Interviewer: This site, on a lipocalin family protein from Aquimarina, sets acidic and basic side chains beside greasy ones. How does an antibody Fv satisfy them all?

The target: MKKIYILFLVSLLSITTYAQESELLGKWQLATIDNVDAEEEYPFPPLLEFLPDNKIIIKFRNPVFWKYKNDTIYIKNKEHEEYRNMMTVLHLHKDTLMVKSYRKEDLVFRRLHKPQKKDLYGIWIVKALEKEGDFDVLFKENGWVHLKSDQKVLLGKQGEEKHFDQSNWRIDLKENVFFFDSDEAIEIIHFSKFYLLLNYKNGSKILLKKK

The starting heavy and light chains: VH: EVQLQQSGPELVKPGASVKMSCKASGYFFDDFYIHWVKQKPGQGLEWIGYIYLDSGSTKYNEKFKGKATLTSDKSSSTAYMELSSLTSEDSAVYYCARGKNFRYWGQGTLVTVSA VL: DIVMTQSPATLSVTPGDRVSLSCRASQSIGNKLHWYRQKSHESPRLLIKYASKLESGIPSRFSGSGSGSDFTLSINSVEPEDVGVYYCQNNYDYPLTFGSGTKLEIK

Structure prediction before any mutation:
């Protein structure tokens, strides 16, 4: 009786601890800062990706180290450095992560699930370009890009319902590359239901937001 | 607390150039738009352009192309604006502002162009 | 360029008055309009975003209305601290543009 009860308690504590830390794993995107929509502050809201091997990717940077203790996420850039407080978890449930940053900001992150190819279909708005003048008339800021399931793409101008151009598109999700009417690969930096970030040749970047 | 600290006032002669700064602090994520706005004495506000600190990407009001040059230093979270070939029409207070809806403003940099 | 027209240019009022400031865009801008107040010798301050959303920390006597091309900022009971110049801003398309301002004065 006592032996079984002790074994059951240890099992329950282990499950609870594993579930809390394991629930951090995956990709998260900033939704609000101090109750303000993150898009009011950032053209592309910051990303966090917690990896199983004690690595975290912050905003597409090189992975750094993380650990989780007493509801607090700690990070360090190099193996020999000391861990520093990054943020304290206030609430963690499925797709919502609420934290207090070391800067005392209230941050809410939403989980990003792995996207499917069908999530590309629809109208995307051009939100930002990396370098002014590096991109021609195809991707004007605030223009729209309609990716269709039949591999056709329509390009339109802000405020106009009719497209001014039509081309073909395709994607290779294994190689994380996108093609517009050519064999020249465009690197996909990020793809989710909400954003598409493309790295055009020579470092030019295009941010698309799903309409 | 979010702050935008701008460099001090400048008194310059016509034909010269001036470079001013806007240092952002008090935030966890440091990559956002910095907008620049001109205000001549007793007059309204005029948007010059923006720089995105993460990438250095810029957008200019066509009126200020060739006059203003926006740059940044990501490591110090500082945006810069250089005004070239100064004339008396460039005498103004220049503000930096942060965010899509200009929620945070610097204190302004006064530029006086005098012969 | 989208031209933002504000009226009146100057508004002189008594504390406690209800006031309305007008802003008109030269084309439809949906709700992409923001309102700022600039007090003497200060930087502008965001009051209203997206035509009608009150910014955090702004007193509830301020409100905004309108969409498309016609917008109104209302102060339902003016206080002495409300003195300043009020600007509307097109945030729909580049270049971003401001109205010429409405100066609010106390009699």
């Amino acid at each position: 009786m006592k032996k079984i009860y002790i074994l059951f308690l240890v099992s329950l504590l282990s499950i609870t601890t594993y579930a809390q830390e394991s629930e951090l794993l995956g990709k998260w995107q900033l939704a609000t800062i101090d109750n303000v929509d993150a898009e009011e502050e950032y053209p592309f809201p910051p990303l966090l990706e917690f990896l199983p091997d004690n690595k975290i990717i912050i905003k597409f940077r090189n992975p750094v180290f993380w650990k989780y203790k007493n509801d607090t996420i700690y990070i360090k850039n190099k193996e020999h450095e000391e861990y520093r407080n990054m943020m304290t978890v206030l609430h963690l449930h499925k797709d919502t992560l609420m934290v207090k940053s070391y800067r005392k900001e209230d941050l809410v992150f939403r989980r990003l699930h792995k996207p499917q190819k069908k999530d590309l279909y629809g109208i995307w708005i051009v939100k930002a370009l990396e370098k002014e003048g590096d991109f021609d008339v195809l991707f004007k800021e605030n223009g729209w890009v309609h990716l269709k399931s039949d591999q056709k793409v329509l390009l339109g101008k802000q405020g106009e319902e009719k497209h001014f151009d039509q081309s073909n598109w395709r994607i290779d999700l294994k190689e994380n590359v996108f093609f517009f009417d050519s064999d020249e690969a465009i690197e996909i930096i990020h793809f989710s239901k909400f954003y598409l970030l493309l790295n055009y040749k020579n470092g030019s970047k295009i941010l698309l937001k799903k309409k | 607390e979010v702050q935008l600290q701008q460099s001090g006032p400048e008194l310059v002669k016509p034909g010269a150039s001036v470079k001013m700064s806007c240092k952002a602090s008090g935030y966890f994520f440091d990559d956002f738009y910095i907008h620049w706005v001109k205000q001549k004495p007793g007059q309204g506000l005029e948007w010059i352009g923006y720089i995105y600190l993460d990438s250095g990407s810029t957008k200019y009001n066509e009126k200020f192309k060739g006059k203003a040059t926006l740059t940044s230093d990501k490591s110090s979270s500082t945006a810069y604006m250089e005004l070239s070939s100064l004339t008396s029409e460039d005498s103004a207070v220049y503000y930096c502002a942060r965010g899509k809806n200009f929620r945070y403003w610097g204190q302004g940099t006064l530029v006086t162009v005098s012969a | 360029d989208i031209v933002m027209t504000q009226s009146p240019a100057t508004l002189s009022v008594t504390p406690g008055d209800r006031v309305s400031l007008s802003c008109r865009a030269s084309q439809s801008i949906g709700n992409k309009l923001h309102w700022y107040r600039q007090k003497s010798h200060e930087s502008p301050r965001l009051l209203i975003k997206y035509a009608s959303k009150l910014e955090s920390g702004i007193p509830s006597r301020f409100s905004g209305s309108g969409s498309g091309s016609d917008f109104t900022l209302s102060i339902n009971s003016v206080e002495p601290e409300d003195v300043g110049v009020y600007y509307c801003q097109n945030n729909y398309d580049y270049p971003l543009t401001f109205g010429s301002g409405t100066k609010l004065e106390i009699k």

Designer: It has to pair charges while covering nonpolar surface. The target offers helical glutamates E40 and E41, basic K59 and R61, and hydrophobic residues such as Y42, P46, M87 and F109. Every structure and outcome here is computed rather than measured. Numbering is sequential along each chain, and each variant is compared with the running best.

Interviewer: Is heavy G99N, in CDR-H3, bad news for binding?

Designer: Yes, predicted binding suffers. The glycine only grazes target E40 and E41, and asparagine grazes just E41. The pose shifts, heavy K100 and N101 lose their hydrogen bonds to target E40, and heavy Y52 leaves target P43. The loop may need glycine's small size or flexibility to position its neighbours.

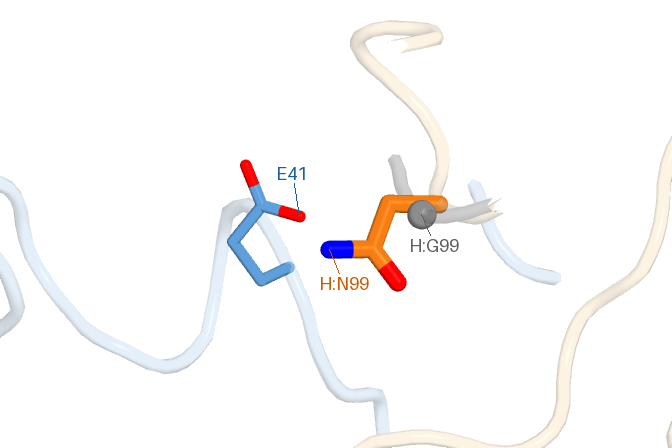
Heavy G99N near target E41, with the old binder laid onto the new pose, the old side chain gray, the new one orange and target residues blue. Throughout, dashed lines are the polar contacts of just the one model drawn; the discussion ignores those that don't recur across predictions.

Interviewer: Any binding penalty from heavy F29L, in CDR-H1?

Designer: Yes, a large predicted penalty. The phenylalanine nestles against target L30, Y42, P46, K59 and F109, and its backbone hydrogen-bonds to Y42. With leucine, the binder has no reliable placement. Leucine is hydrophobic too, so the pocket probably wants the size and flat shape of the ring.

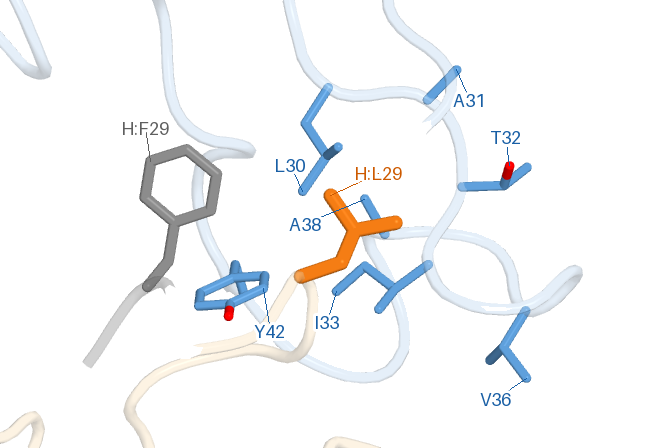
Heavy F29L laid onto the earlier design's pose, near target L30, I33, V36 and Y42.

Interviewer: Would light Y94R, in CDR-L3, make this binder worse or better at binding?

Designer: Better, by prediction. The tyrosine hardly reaches target E141, whereas the long, positive arginine forms a salt bridge with it, the likely source of the gain. Heavy N101 also settles against target E40. This variant becomes the running best.

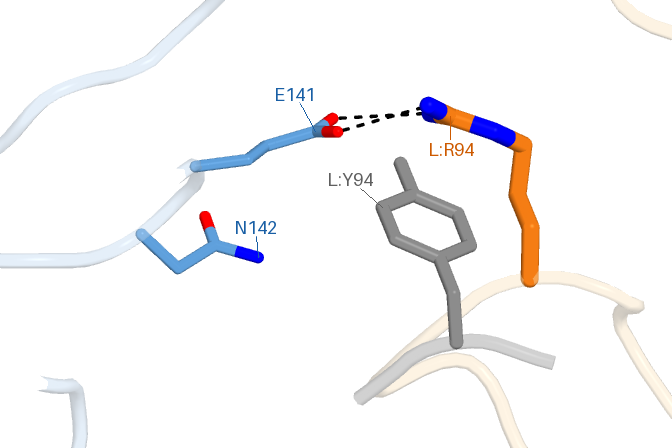
Light Y94R beside target E141 and N142.

Interviewer: Would heavy F29Q and F32Y, with light Y92Q, strengthen the grip?

Designer: No, the modelled grip is far weaker, with no dependable pose. Beforehand, heavy F29 fills its pocket, heavy F32 rests on target Y42, and light Y92 lies against target Q158 and hydrogen-bonds to it. Polar glutamine at heavy 29 is my main suspect, since even leucine fares badly there, but the substitutions can't be separated.

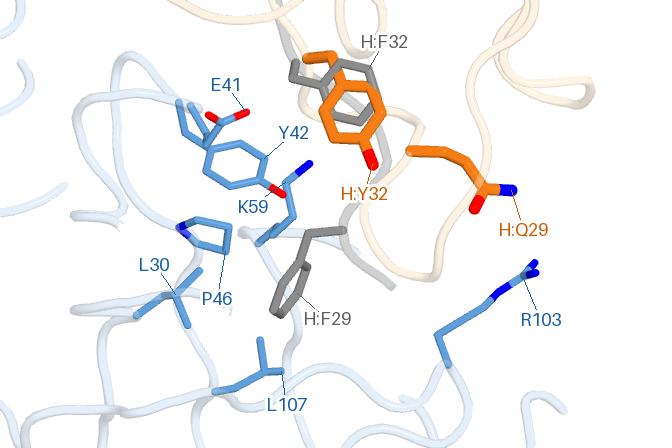
Heavy F29Q and F32Y laid onto the earlier design's pose, near target L30, Y42, P46 and K59.

Interviewer: Imagine a version differing from the running best only by heavy D31S and Y52V. How does its affinity compare?

Designer: Its predicted affinity is higher. Serine gives up the aspartate's salt bridges to target K59 and R61, and only brushes target Y42, P43, P46 and K59. In CDR-H2, valine leans on target P43 as the tyrosine does, and light K49 gains contact with target E40. These contacts don't readily explain the improvement, and neither substitution can claim it alone. Both are carried forward.

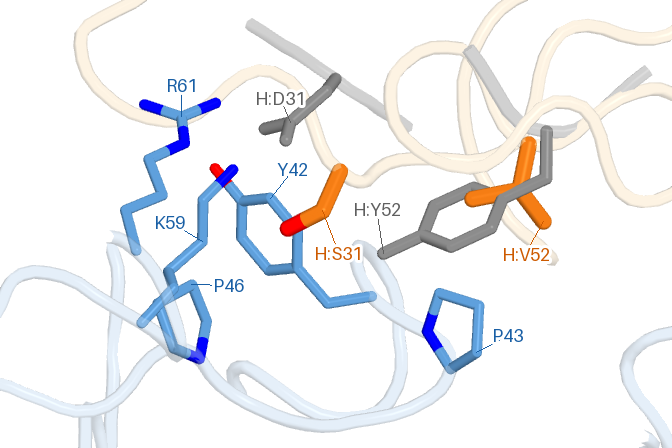
Heavy D31S and Y52V with target Y42, P43, P46, K59 and R61.

Interviewer: What happens when the binder carries heavy G26E and S31W?

Designer: Predicted binding deteriorates sharply, and no trustworthy pose emerges. Both original residues are small and make only glancing contact, G26 with target R103 and E105, S31 around target P46. Tryptophan may crowd the interface, or glutamate may strain the loop or repel target E105.

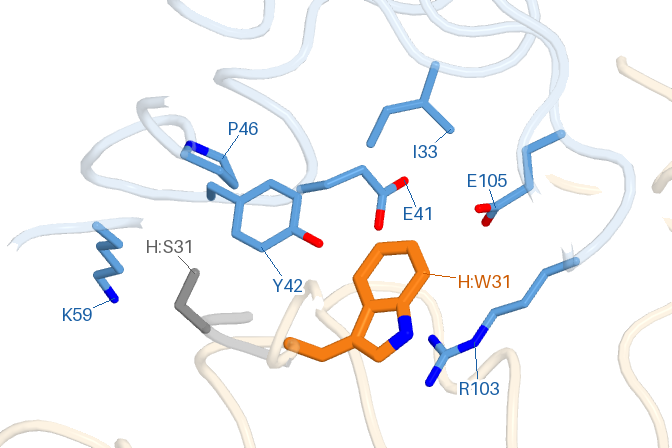
Heavy S31W, from the variant also carrying G26E, with target Y42, P46 and K59.

Interviewer: Are heavy F32Y and Y33W, with light K49Y, bad news?

Designer: Yes, predicted binding suffers badly. Heavy Y32 stays on target Y42, and W33 extends the old contact with target P43 to E41 and Y42. But light K49, a framework residue, has a salt bridge to target E40, and tyrosine there makes no lasting contact. Losing that charge pair may be the cost, though it isn't isolated. Broader contact at heavy 33 doesn't rescue the variant.

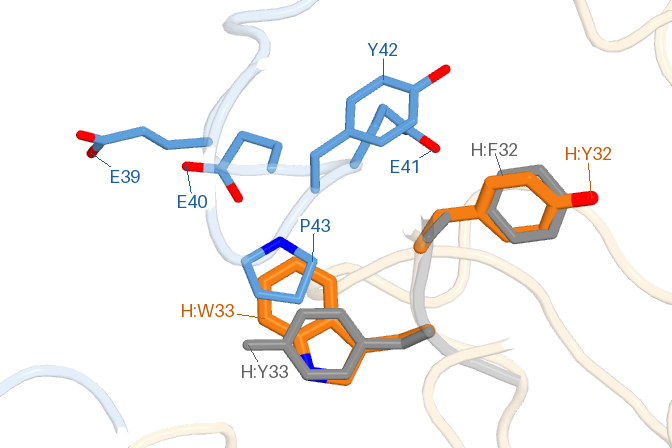
Heavy Y33W and F32Y beside target E40, E41, Y42 and P43.

Interviewer: Any penalty from heavy F32I, R98Y and G99N together?

Designer: Yes, a severe one in the prediction, which finds no convincing pose. The variant removes the ring resting on target Y42 and the arginine paired with target E41. It also includes G99N, already unfavorable alone. Any of them could contribute.

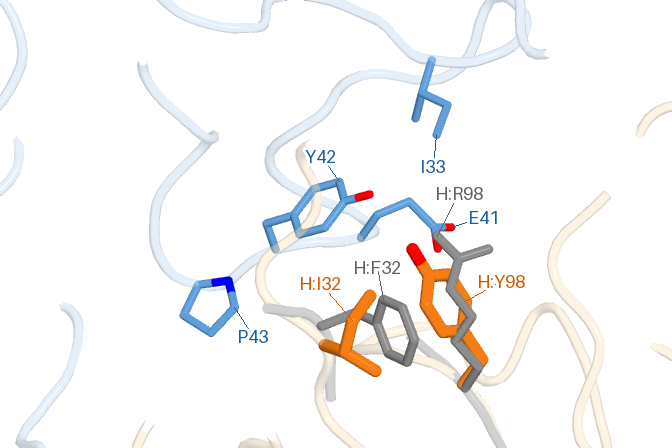
Heavy R98Y and F32I laid onto the earlier design's pose, near target E41, Y42 and P43.

Interviewer: Would heavy F28Q, in CDR-H1, make binding worse or better?

Designer: Worse, as modelled. Phenylalanine covers target M86, M87, S101 and Y102. Glutamine keeps only S101 and the backbone hydrogen bond to target E105. Heavy F29 also loses target L30, and heavy V52 loses target P43. A polar amide seems a poor cover for methionines and a tyrosine ring.

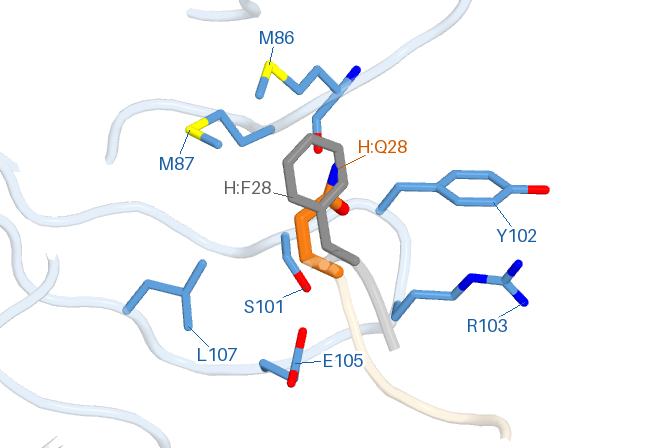
Heavy F28Q with target M86, M87, S101, Y102 and E105.

Interviewer: Would heavy S31D with light K53E strengthen the grip?

Designer: No, the predicted grip weakens. Where serine touches lightly, aspartate presses on target Y42 and regains its salt bridge to target K59. Light 53, in CDR-L2, has no stable contact as either residue. Burying an acid may cost more than the bridge repays, or the light chain's charge reversal may be unwelcome near an acidic surface. Either way, an added salt bridge guarantees nothing.

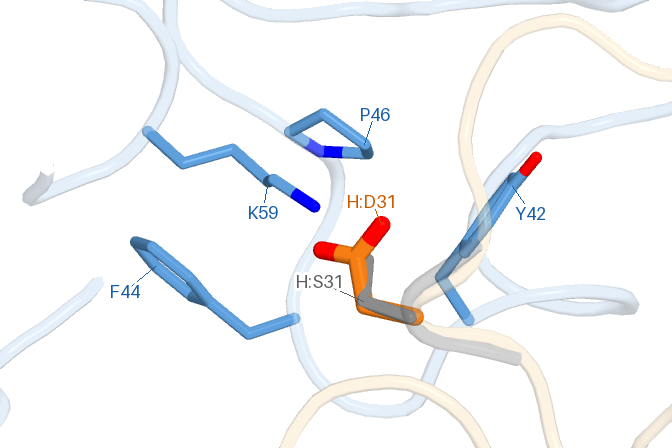
Heavy S31D with target Y42, F44, P46 and K59.

Interviewer: Imagine the running best with heavy F28Y, L53F and N101V. How does affinity compare?

Designer: It is predicted to be higher, and all three are carried forward. Tyrosine keeps a ring on target M86, M87 and Y102 and the backbone bond to E105, though not the S101 contact. Valine trades asparagine's hydrogen bond to target E40 for nonpolar contact with that residue. Heavy 53 has no persistent target contact before or after, and heavy F29 loses target L30. The credit belongs to the combination, but position 28 evidently accepts another aromatic residue.

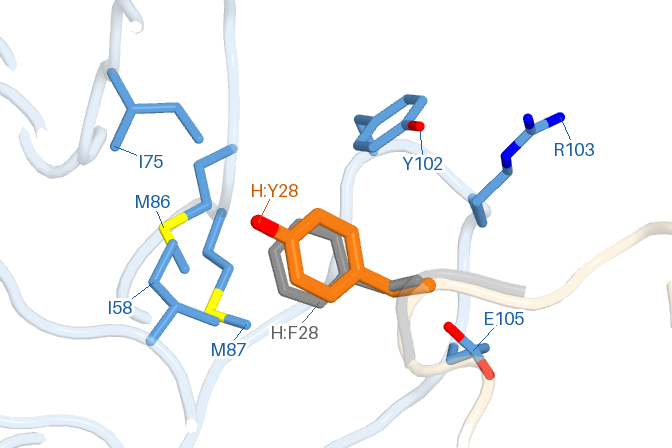
Heavy F28Y with target M86, M87, Y102 and E105.

Interviewer: What happens with heavy F29L and R103F?

Designer: Predicted binding falls steeply, leaving no reliable pose. In the running best, heavy F29 sits among target Y42, P46, L48, M87 and F109, while heavy R103 touches target V36 and forms salt bridges with E40 and E41. Phenylalanine can't replace that charge, but F29L alone is very damaging in the starting design, so the share due to R103F is unknown.

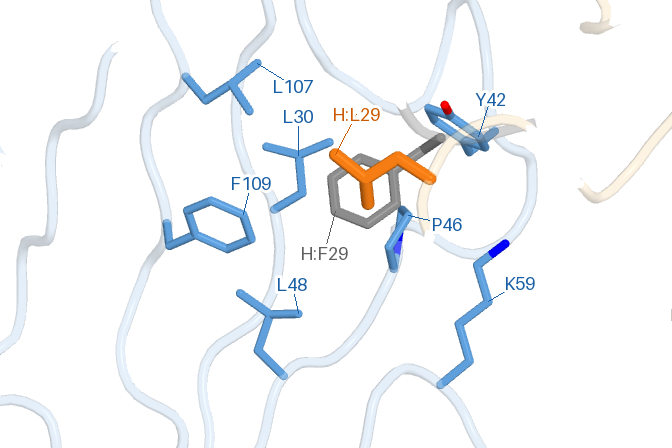
Heavy F29L with target L30, Y42, P46, L48 and F109.

Interviewer: Are heavy S31G and Y33S bad news for binding?

Designer: Yes, predicted binding suffers greatly. Heavy Y33 lies on target P43 and makes a backbone-to-backbone hydrogen bond with target E41. Serine merely skims E41, and heavy V52 loses P43 as well. Glycine at 31 thins already faint contacts. Uncovering the proline is a plausible cause, though glycine could also loosen the loop.

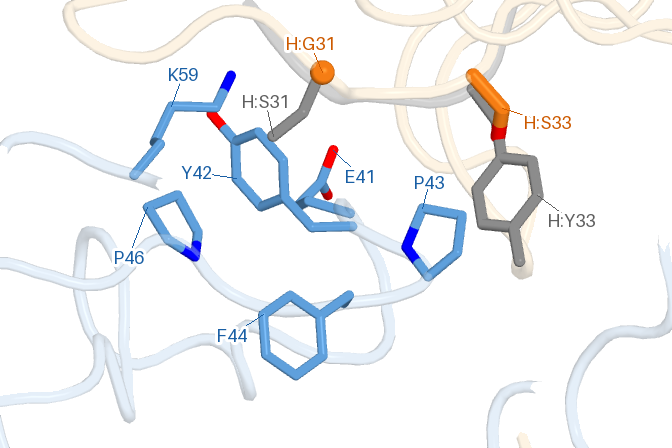
Heavy S31G and Y33S with target E41, Y42, P43, P46 and K59.

Interviewer: Any penalty from light Y92P, in CDR-L3?

Designer: Yes, the prediction shows a penalty. Tyrosine rests against target Q158, and proline holds no contact. Heavy Y33 gains packing on target E40, E41 and Y42, but heavy F29 loses its backbone bond to Y42 and heavy R103 its salt bridge to E40. Losing the ring, or constraining the loop, may unsettle distant contacts.

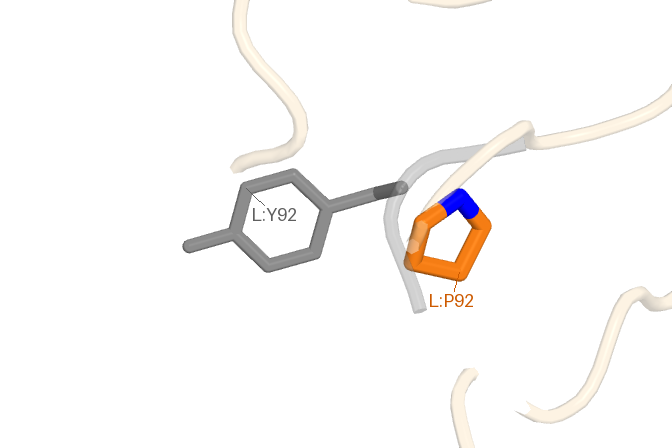
Light Y92P, with the old binder laid onto the new pose and no target residue close enough to draw.

Interviewer: Which design is best overall?

Designer: The one combining heavy F28Y, D31S, Y52V, L53F and N101V with light Y94R. Its modelled interface is confident, and it is predicted to bind far better than the starting design.

Its sequences: VH: EVQLQQSGPELVKPGASVKMSCKASGYYFDSFYIHWVKQKPGQGLEWIGYIVFDSGSTKYNEKFKGKATLTSDKSSSTAYMELSSLTSEDSAVYYCARGKVFRYWGQGTLVTVSA VL: DIVMTQSPATLSVTPGDRVSLSCRASQSIGNKLHWYRQKSHESPRLLIKYASKLESGIPSRFSGSGSGSDFTLSINSVEPEDVGVYYCQNNYDRPLTFGSGTKLEIK

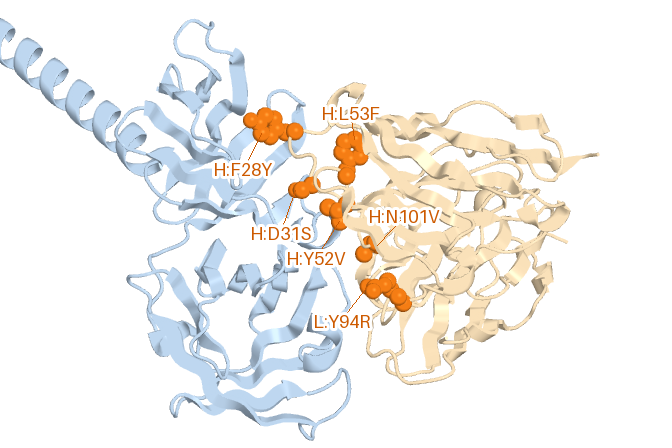
The whole final complex, with the target pale blue, the binder pale orange and side chains differing from the start as orange spheres.

Interviewer: So what does this target want from a binder?

Designer: The predictions favor aromatic rings in CDR-H1: phenylalanine at heavy 29 in the pocket around target Y42, P46 and F109, and tyrosine or phenylalanine at heavy 28 over target M86, M87 and Y102. Light Y92 is worth keeping against target Q158. So, probably, are heavy F32 and Y33 on target Y42 and P43, though they change only in combinations.

Around those rings, the favored design matches charges. Light R94 meets target E141, the clearest single gain. Heavy R98, heavy R103 and light K49 engage target E40 and E41, while heavy D30 and D54 face target K59, although none of these is tested alone. Glycine at heavy 99 and serine at heavy 31 appear to suit their places.

The predictions argue against replacing the key rings with aliphatic or polar side chains, putting asparagine at heavy 99 or proline at light 92, and stripping positive charge from around the target's glutamates.